# Nanobody swaps against antibiotic biosynthesis monooxygenase

The target is antibiotic biosynthesis monooxygenase: MVTVGLLATLHAAPGKEDEVASFLAGALPLAQAERGTVACFCFRVDESTFGIFDAFGDADALQAHLDGDIAGALMGHAGQLLAKPPEIRQVQVLAAKLPG

Starting nanobody, numbered sequentially: QVQLVESGGGLVQAGDSLRLSCAASGLTISTAIMGWFRQAPGREREFVASIHPSGRTTYGTDSVKGRFAISRDNAKNTMYLQMNSLKPEDTAVYYCAAMAFDSSGRLPFYWGQGTQVTVSS

Folding the sequences together gives this model.
Amino acid sequence: MVTVGLLATLHAAPGKEDEVASFLAGALPLAQAERGTVACFCFRVDESTFGIFDAFGDADALQAHLDGDIAGALMGHAGQLLAKPPEIRQVQVLAAKLPG
Amino acid sequence: QVQLVESGGGLVQAGDSLRLSCAASGLTISTAIMGWFRQAPGREREFVASIHPSGRTTYGTDSVKGRFAISRDNAKNTMYLQMNSLKPEDTAVYYCAAMAFDSSGRLPFYWGQGTQVTVSS
Repeated sequence: MVTVGLLATLHAAPGKEDEVASFLAGALPLAQAERGTVACFCFRVDESTFGIFDAFGDADALQAHLDGDIAGALMGHAGQLLAKPPEIRQVQVLAAKLPG
Repeated sequence: QVQLVESGGGLVQAGDSLRLSCAASGLTISTAIMGWFRQAPGREREFVASIHPSGRTTYGTDSVKGRFAISRDNAKNTMYLQMNSLKPEDTAVYYCAAMAFDSSGRLPFYWGQGTQVTVSS
């Protein structure tokens, strides 16, 4: 059951598009290590626009995600990889279908 | 309004120590991801260190990790960077940064104005 999530939009700096893609693909083991992160999707919208959607069972799990390695890596690398700061919003999950 | 105000910079000799402070208002640092960045003349801003809500810390390079220590005092809503064994290569403007939820549920990235650290040989 998921009730809250984080939706991030990432705008790659010119010439950094492949590096952003690699950074996001490399997040998988970090997401798998986060027990409270129920689902994590790292995705590409177009050549320079990427996103992350994470879903959690509750606000405590979301807070633990902010303590995690994905959030730390984003903070540490955003200045080199992105044209502007990531746009991150907390969302309320109204409905979800998860694998079963 | 969120404000991050750095202090403690200055001119020192190689081998000296400095302690930088970042006083925050308009956000609670105990629930934020807080960090230090630096920018030397003609170079890109680089990550130095971060401290997470749990107190977990991360450092940008091994040379910084052995010499610099990030910490915070939640009661004073202030973050610190203890810089030991300073080298001329540490000369830069040091910036405080934060990622913290605002009242609309966004997690914006905030910056301070910077404080100059100059290390002479």

All structures and binding changes here are computed predictions, not observations.

1. The p.Thr31Ile/p.Phe101Arg/p.Arg106Ile mutant's predicted grip is far looser than the starting design's, and it has no reliable pose. Binder Phe101 normally rests against target Leu6, Leu62 and Leu66, a greasy patch that probably suits charged arginine poorly.

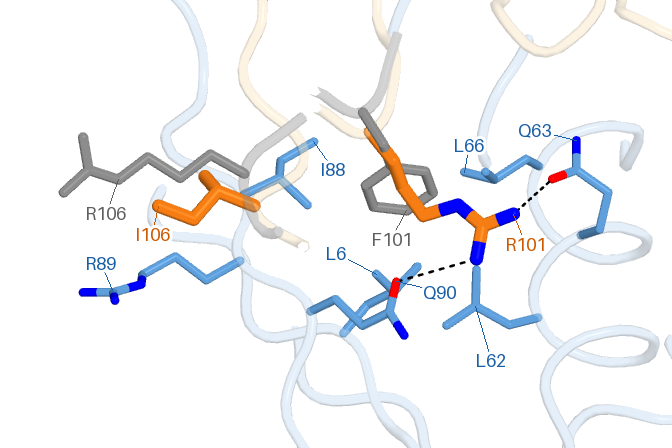
Swaps p.Phe101Arg/p.Arg106Ile, with old side chains gray, new ones orange and target residues, including Leu6, Leu66 and Arg89, blue. Throughout, dashed lines are the polar contacts of just the one model drawn; a bond that most other predictions lack is treated as absent in the text.

2. Incorporating p.Gly35Leu/p.His52Ser/p.Ser54Tyr is expected to reduce affinity sharply. The mutant cannot be placed confidently. Beforehand, binder His52 hydrogen-bonds to the backbone of target Leu66, and the backbone of binder Ser54 to target Asp67; the swaps may disturb this CDR2 arrangement.

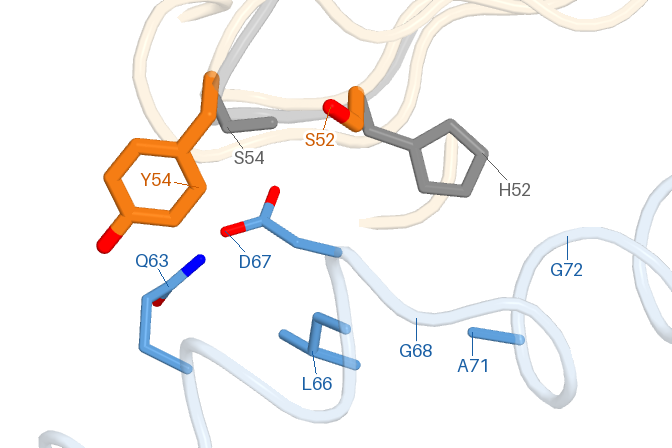
Swaps p.His52Ser/p.Ser54Tyr, laid onto the earlier pose, with target Leu66 and Asp67.

3. For complex formation, p.Pro53Ser/p.Met99Phe/p.Gly105Pro brings a large predicted loss, with no dependable pose. Binder Gly105 forms a backbone-to-backbone hydrogen bond with target Gln90, which proline, rigid and lacking an amide hydrogen, could disrupt.

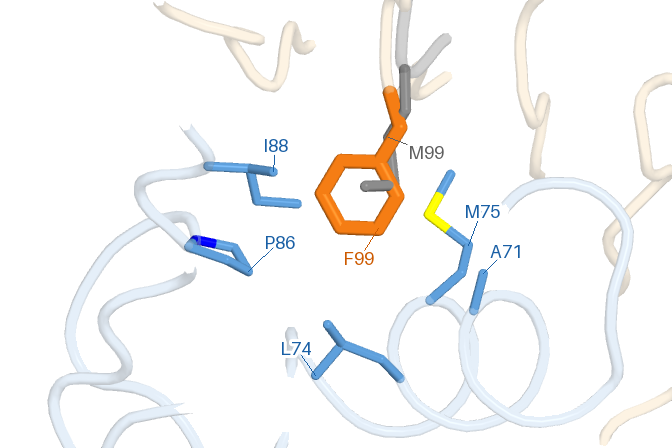
Swap p.Met99Phe with target Ala71, Leu74 and Met75.

4. The combination p.Ser50Asn/p.Phe101Arg/p.Gly105Val appears strongly detrimental to modelled binding. Its pose is uncertain, but arginine again replaces the ring that faces the target's leucines, and valine may restrict the CDR3 backbone.

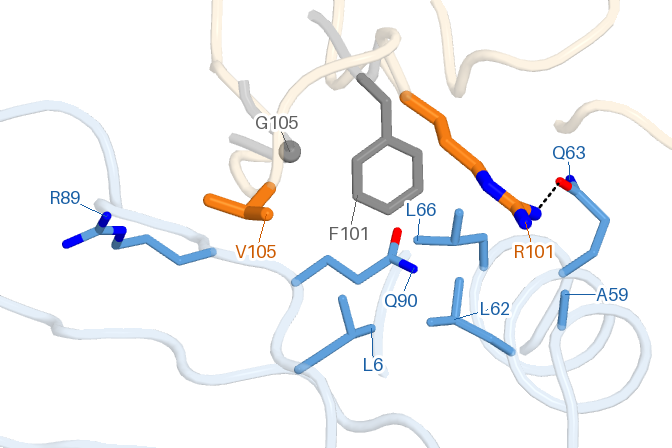
Swaps p.Phe101Arg/p.Gly105Val with target Leu6, Leu62, Leu66 and Gln90.

5. For predicted binding, p.His52Phe/p.Phe101Met/p.Leu107Val is beneficial, and it becomes the best design so far. Binder Phe52 gives up histidine's hydrogen bond but adds packing against target Gly72. Binder Met101 trades the leucine patch for target Gln90, while binder Val107 keeps the packing and backbone bond with target Ile88. Elsewhere, binder Ile33 shifts from target Leu66 to Ala71, and the framework gains contacts with target Gly76 and Gln80. No single swap can be credited.

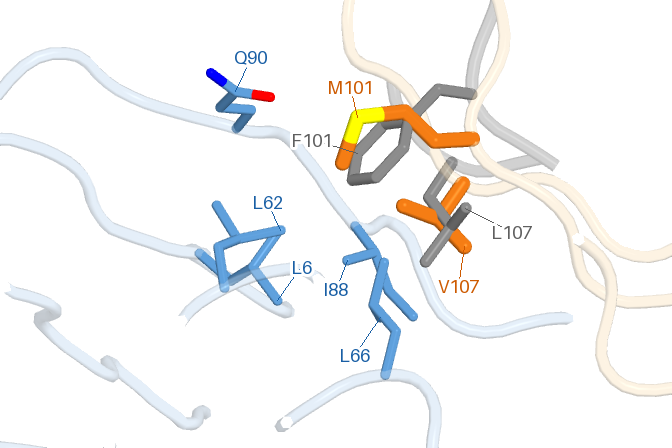
Swaps p.Phe101Met/p.Leu107Val with target Leu66, Ile88 and Gln90.

6. Against the best design so far, the computed outcome for p.Thr31Asn/p.Arg106Tyr/p.Phe109Asn is a large loss. No trustworthy pose emerges. Binder Phe109 covers target Met75, Ala78 and Pro86, a nonpolar surface that small, polar asparagine probably covers poorly.

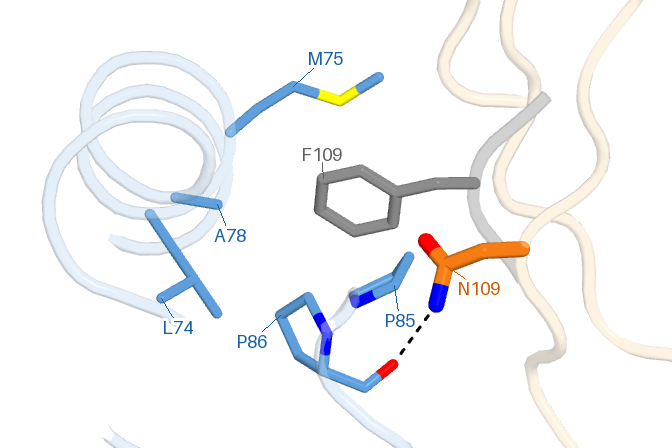
Swap p.Phe109Asn with target Met75, Ala78 and Pro86.

7. The p.Ile33Leu/p.Thr58Leu/p.Ser104Gly mutant's predicted grip is tighter than before, and these swaps carry forward. Binder Leu33 touches target Ala71 and Met75 just as isoleucine does, and binder positions 58 and 104 make no lasting contact before or after. Binder Phe109 gains target Pro85, but the contacts do not clearly explain the improvement.

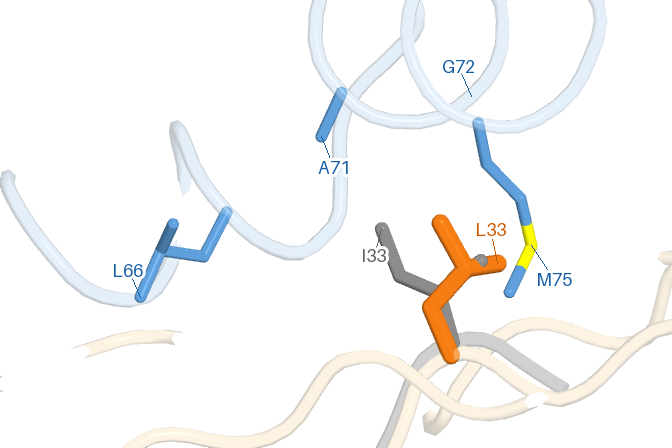
Swap p.Ile33Leu with target Ala71 and Met75.

8. Incorporating p.Arg56Asn/p.Met99Val/p.Phe109Trp is predicted to reduce affinity greatly, leaving the pose unresolved. Neutral asparagine cannot keep binder Arg56's salt bridge to target Asp69. The other swaps reshape side chains lying against target Met75, which may spoil the fit.

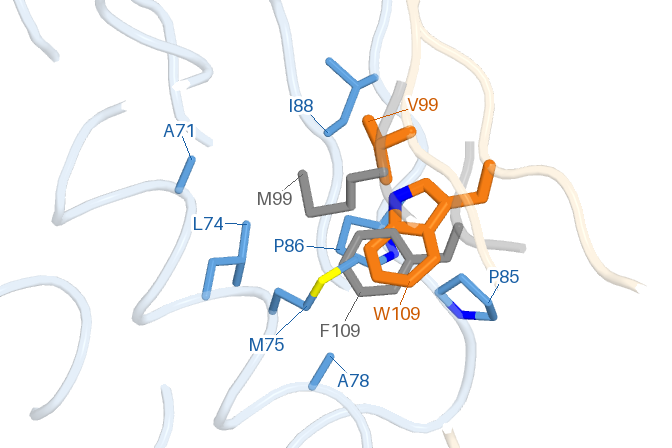
Swaps p.Met99Val/p.Phe109Trp with target Leu74, Met75 and Pro86.

9. The modelled consequence of p.Thr31Asp/p.Leu58Tyr/p.Val107Leu for complex formation is a large loss. Binder Val107 by now also reaches target Leu66; leucine loses that contact while still holding target Ile88. Binder Asp31 loses threonine's faint touch on target Gln63, and binder Tyr58 makes no steady contact. Binder Ser54 regains its bond to target Asp67. These modest changes hardly explain so large a drop.

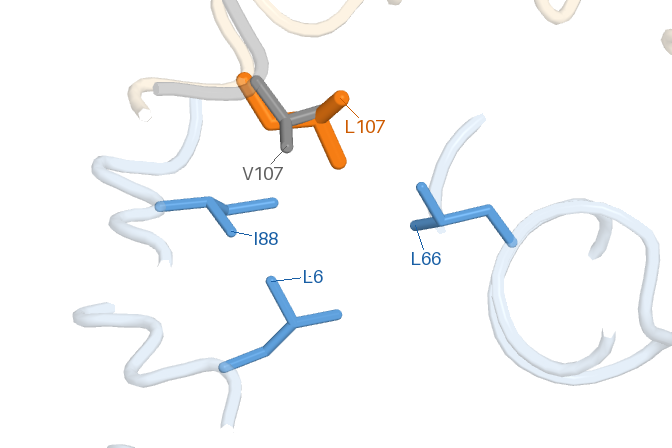
Swap p.Val107Leu with target Leu6, Leu66 and Ile88.

10. The set p.Leu33Ile/p.Pro53Leu/p.Gly105Asn appears highly detrimental to predicted binding and gives no convincing pose. Earlier designs accommodate Ile33, so suspicion falls more on losing binder Gly105 or Pro53, whose ring lies against target Asp67.

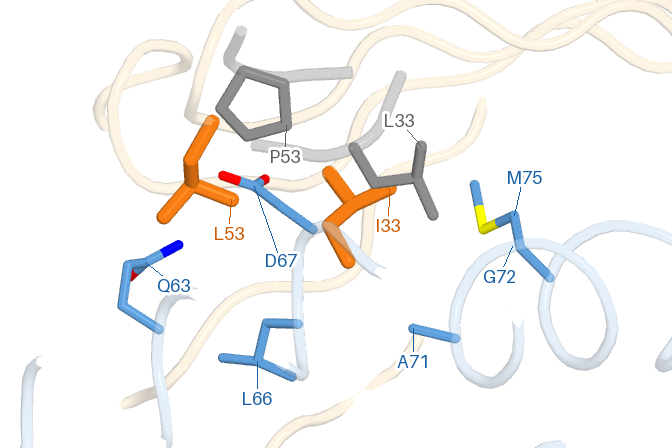
Swaps p.Leu33Ile/p.Pro53Leu with target Asp67, Ala71 and Met75.

11. For computed binding, p.Gly35Ser/p.Phe52Lys/p.Gly105Ala is very harmful. Binder Phe52 lies against target Asp67 and Gly72. Lysine might seem suited to that acidic neighbourhood, but it lacks the ring's flat face. Without a reliable pose, the cause stays open.

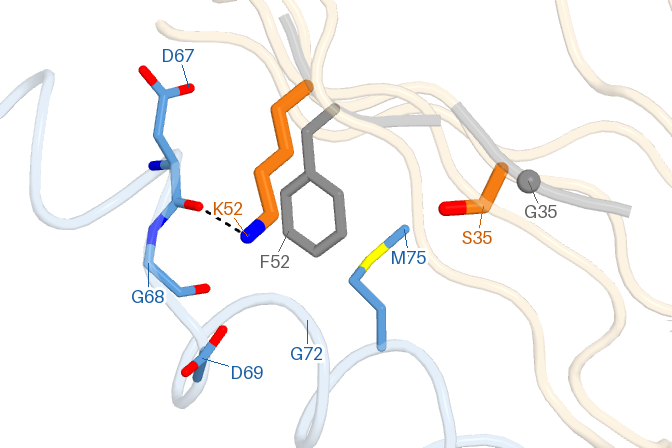
Swaps p.Gly35Ser/p.Phe52Lys with target Asp67, Gly72 and Met75.

12. Compared with the best design so far, p.Leu33Val/p.Arg56Asn/p.Gly105Gln is a large predicted loss. Its placement is uncertain. It shortens a side chain facing target Ala71 and Met75, removes the charge paired with target Asp69 and replaces a flexible glycine; any of these could contribute.

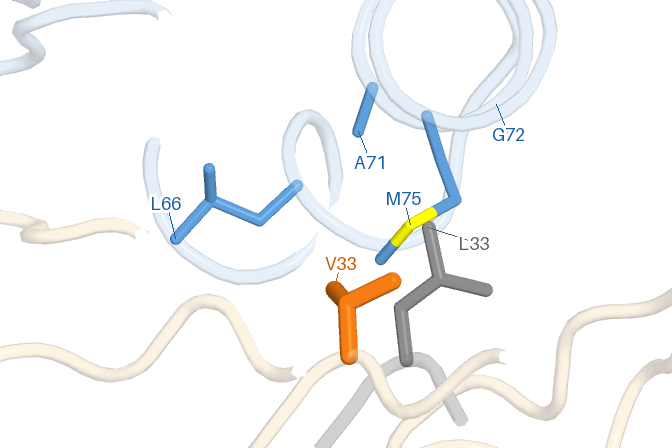
Swap p.Leu33Val with target Ala71 and Met75.

13. The p.Phe52Tyr/p.Ala97Leu/p.Gly105Leu mutant's modelled grip is much looser than before, with no dependable pose. Every swap adds bulk, so crowding is plausible, perhaps where binder Ala97 grazes target Met75 or binder Gly105 meets target Gln90.

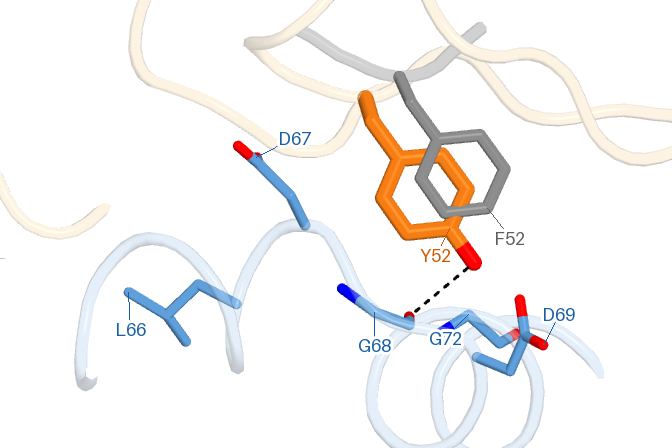
Swap p.Phe52Tyr with target Asp67, Gly68 and Gly72.

14. Incorporating p.Gly35Ser/p.Phe52Tyr/p.Gly105Tyr is expected to reduce affinity steeply. Binder Ser35 packs against target Met75, binder Tyr52 exchanges target Gly72 for Gly68, and binder Tyr105 leans on target Gln90 while keeping the backbone bond. Binder Met99 gains target Ala71, but binder Leu33, Phe47 and Phe109 lose target Ala71, Gly76 and Pro85, respectively. The local gains may come at the expense of the wider fit.

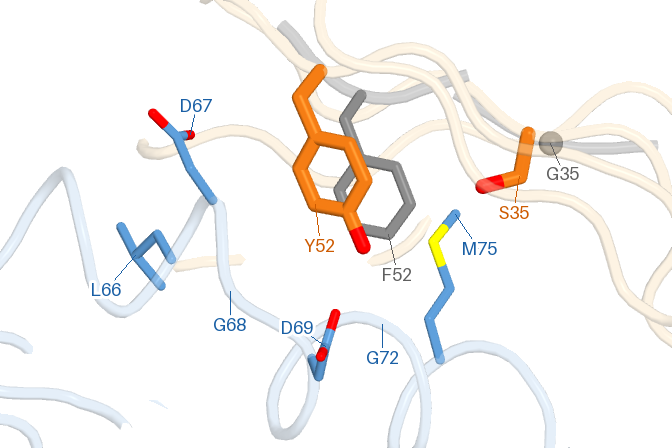
Swaps p.Gly35Ser/p.Phe52Tyr with target Asp67, Gly68 and Met75.

15. For complex formation, p.Phe52Glu/p.Arg56Pro/p.Phe109Ile means a large computed loss, and no credible pose results. Adding glutamate and removing arginine near target Asp67 and Asp69 probably creates repulsion. Isoleucine also offers less surface than binder Phe109.

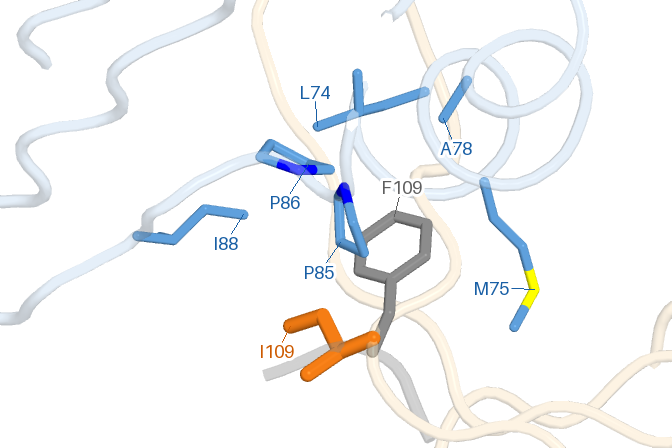
Swap p.Phe109Ile, laid onto the earlier pose, with target Met75, Ala78 and Pro86.

16. The combination p.Ile29Val/p.Thr31Asn/p.Leu33Met appears beneficial to predicted binding and carries forward. Binder Met33 keeps target Ala71 and Met75 and adds Asp67 and Gly72, suggesting that a long, flexible side chain fits this helical surface. Binder Asn31 only brushes target Gln63 and Asp67, and binder Val29 makes no steady contact. Binder Met99 gains target Ala71, and binder Met101 gains target Leu66. Binder Phe52 moves from target Asp67 to Gly68, and binder Phe109 releases target Pro85. Met33 is a plausible contributor, though it is not tested alone.

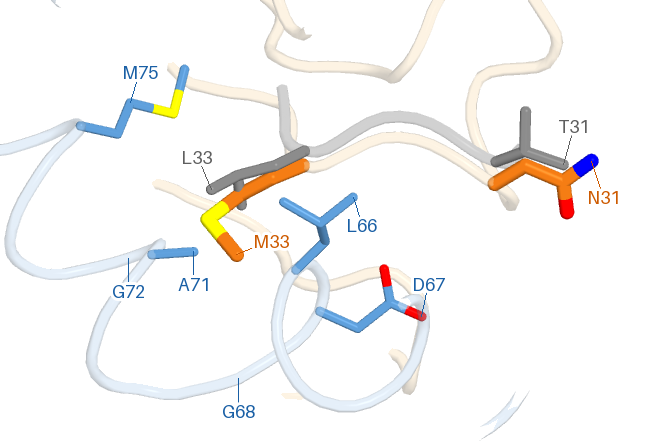
Swaps p.Thr31Asn/p.Leu33Met with target Asp67, Ala71, Gly72 and Met75.

17. For predicted binding, p.Met33Leu/p.Gly104Ser/p.Val107Leu is harmful. Binder Leu33 loses target Asp67 and Gly72, binder Leu107 and Met101 both lose target Leu66, and binder Ser104 loses glycine's faint contact with target Arg89. Contacts regained elsewhere, with target Asp67 and Gln80, apparently do not make up for the thinner packing.

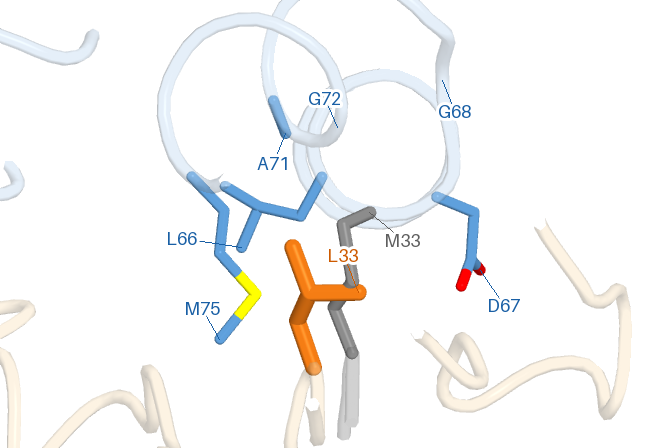
Swap p.Met33Leu with target Asp67, Ala71, Gly72 and Met75.

The best design overall is mutant 16, predicted to bind far better than the start: QVQLVESGGGLVQAGDSLRLSCAASGLTVSNAMMGWFRQAPGREREFVASIFPSGRTLYGTDSVKGRFAISRDNAKNTMYLQMNSLKPEDTAVYYCAAMAMDSGGRVPFYWGQGTQVTVSS

Relative to the start, it carries p.Ile29Val/p.Thr31Asn/p.Ile33Met/p.His52Phe/p.Thr58Leu/p.Phe101Met/p.Ser104Gly/p.Leu107Val.

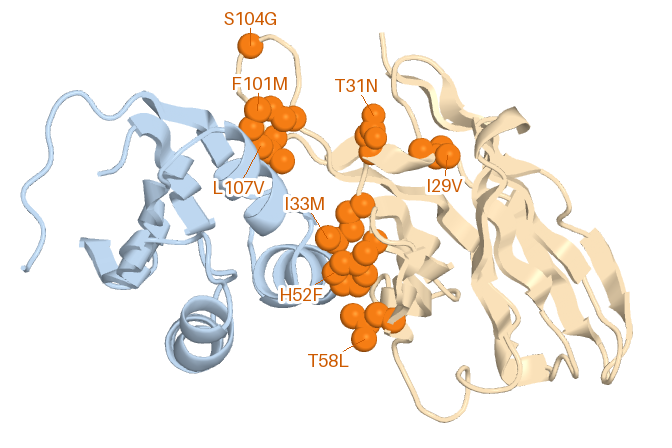
The final complex, with the target pale blue, the binder pale orange and side chains that differ from the start as orange spheres.

The predictions favor a binder that lays nonpolar side chains along the target's helices: Met33 across target Asp67, Ala71, Gly72 and Met75, Phe52 over target Gly68 and Gly72, and Phe109 against target Met75, Ala78 and Pro86. Binder Phe37, Phe47, Pro53, Met99 and Met101 extend this packing, and binder Arg56 supplies a positive charge for target Asp69. Along the target's strand, binder Gly105 and Val107 make backbone bonds to target Gln90 and Ile88, with the compact valine also reaching target Leu66.

The predictions disfavor mutants that replace binder Gly105, Phe109, Pro53, Arg56 or Met99, enlarge Gly35, put a charge at 52 or 101, or restore leucine at 107. Every mutant combines swaps, so these position-by-position preferences remain inferences.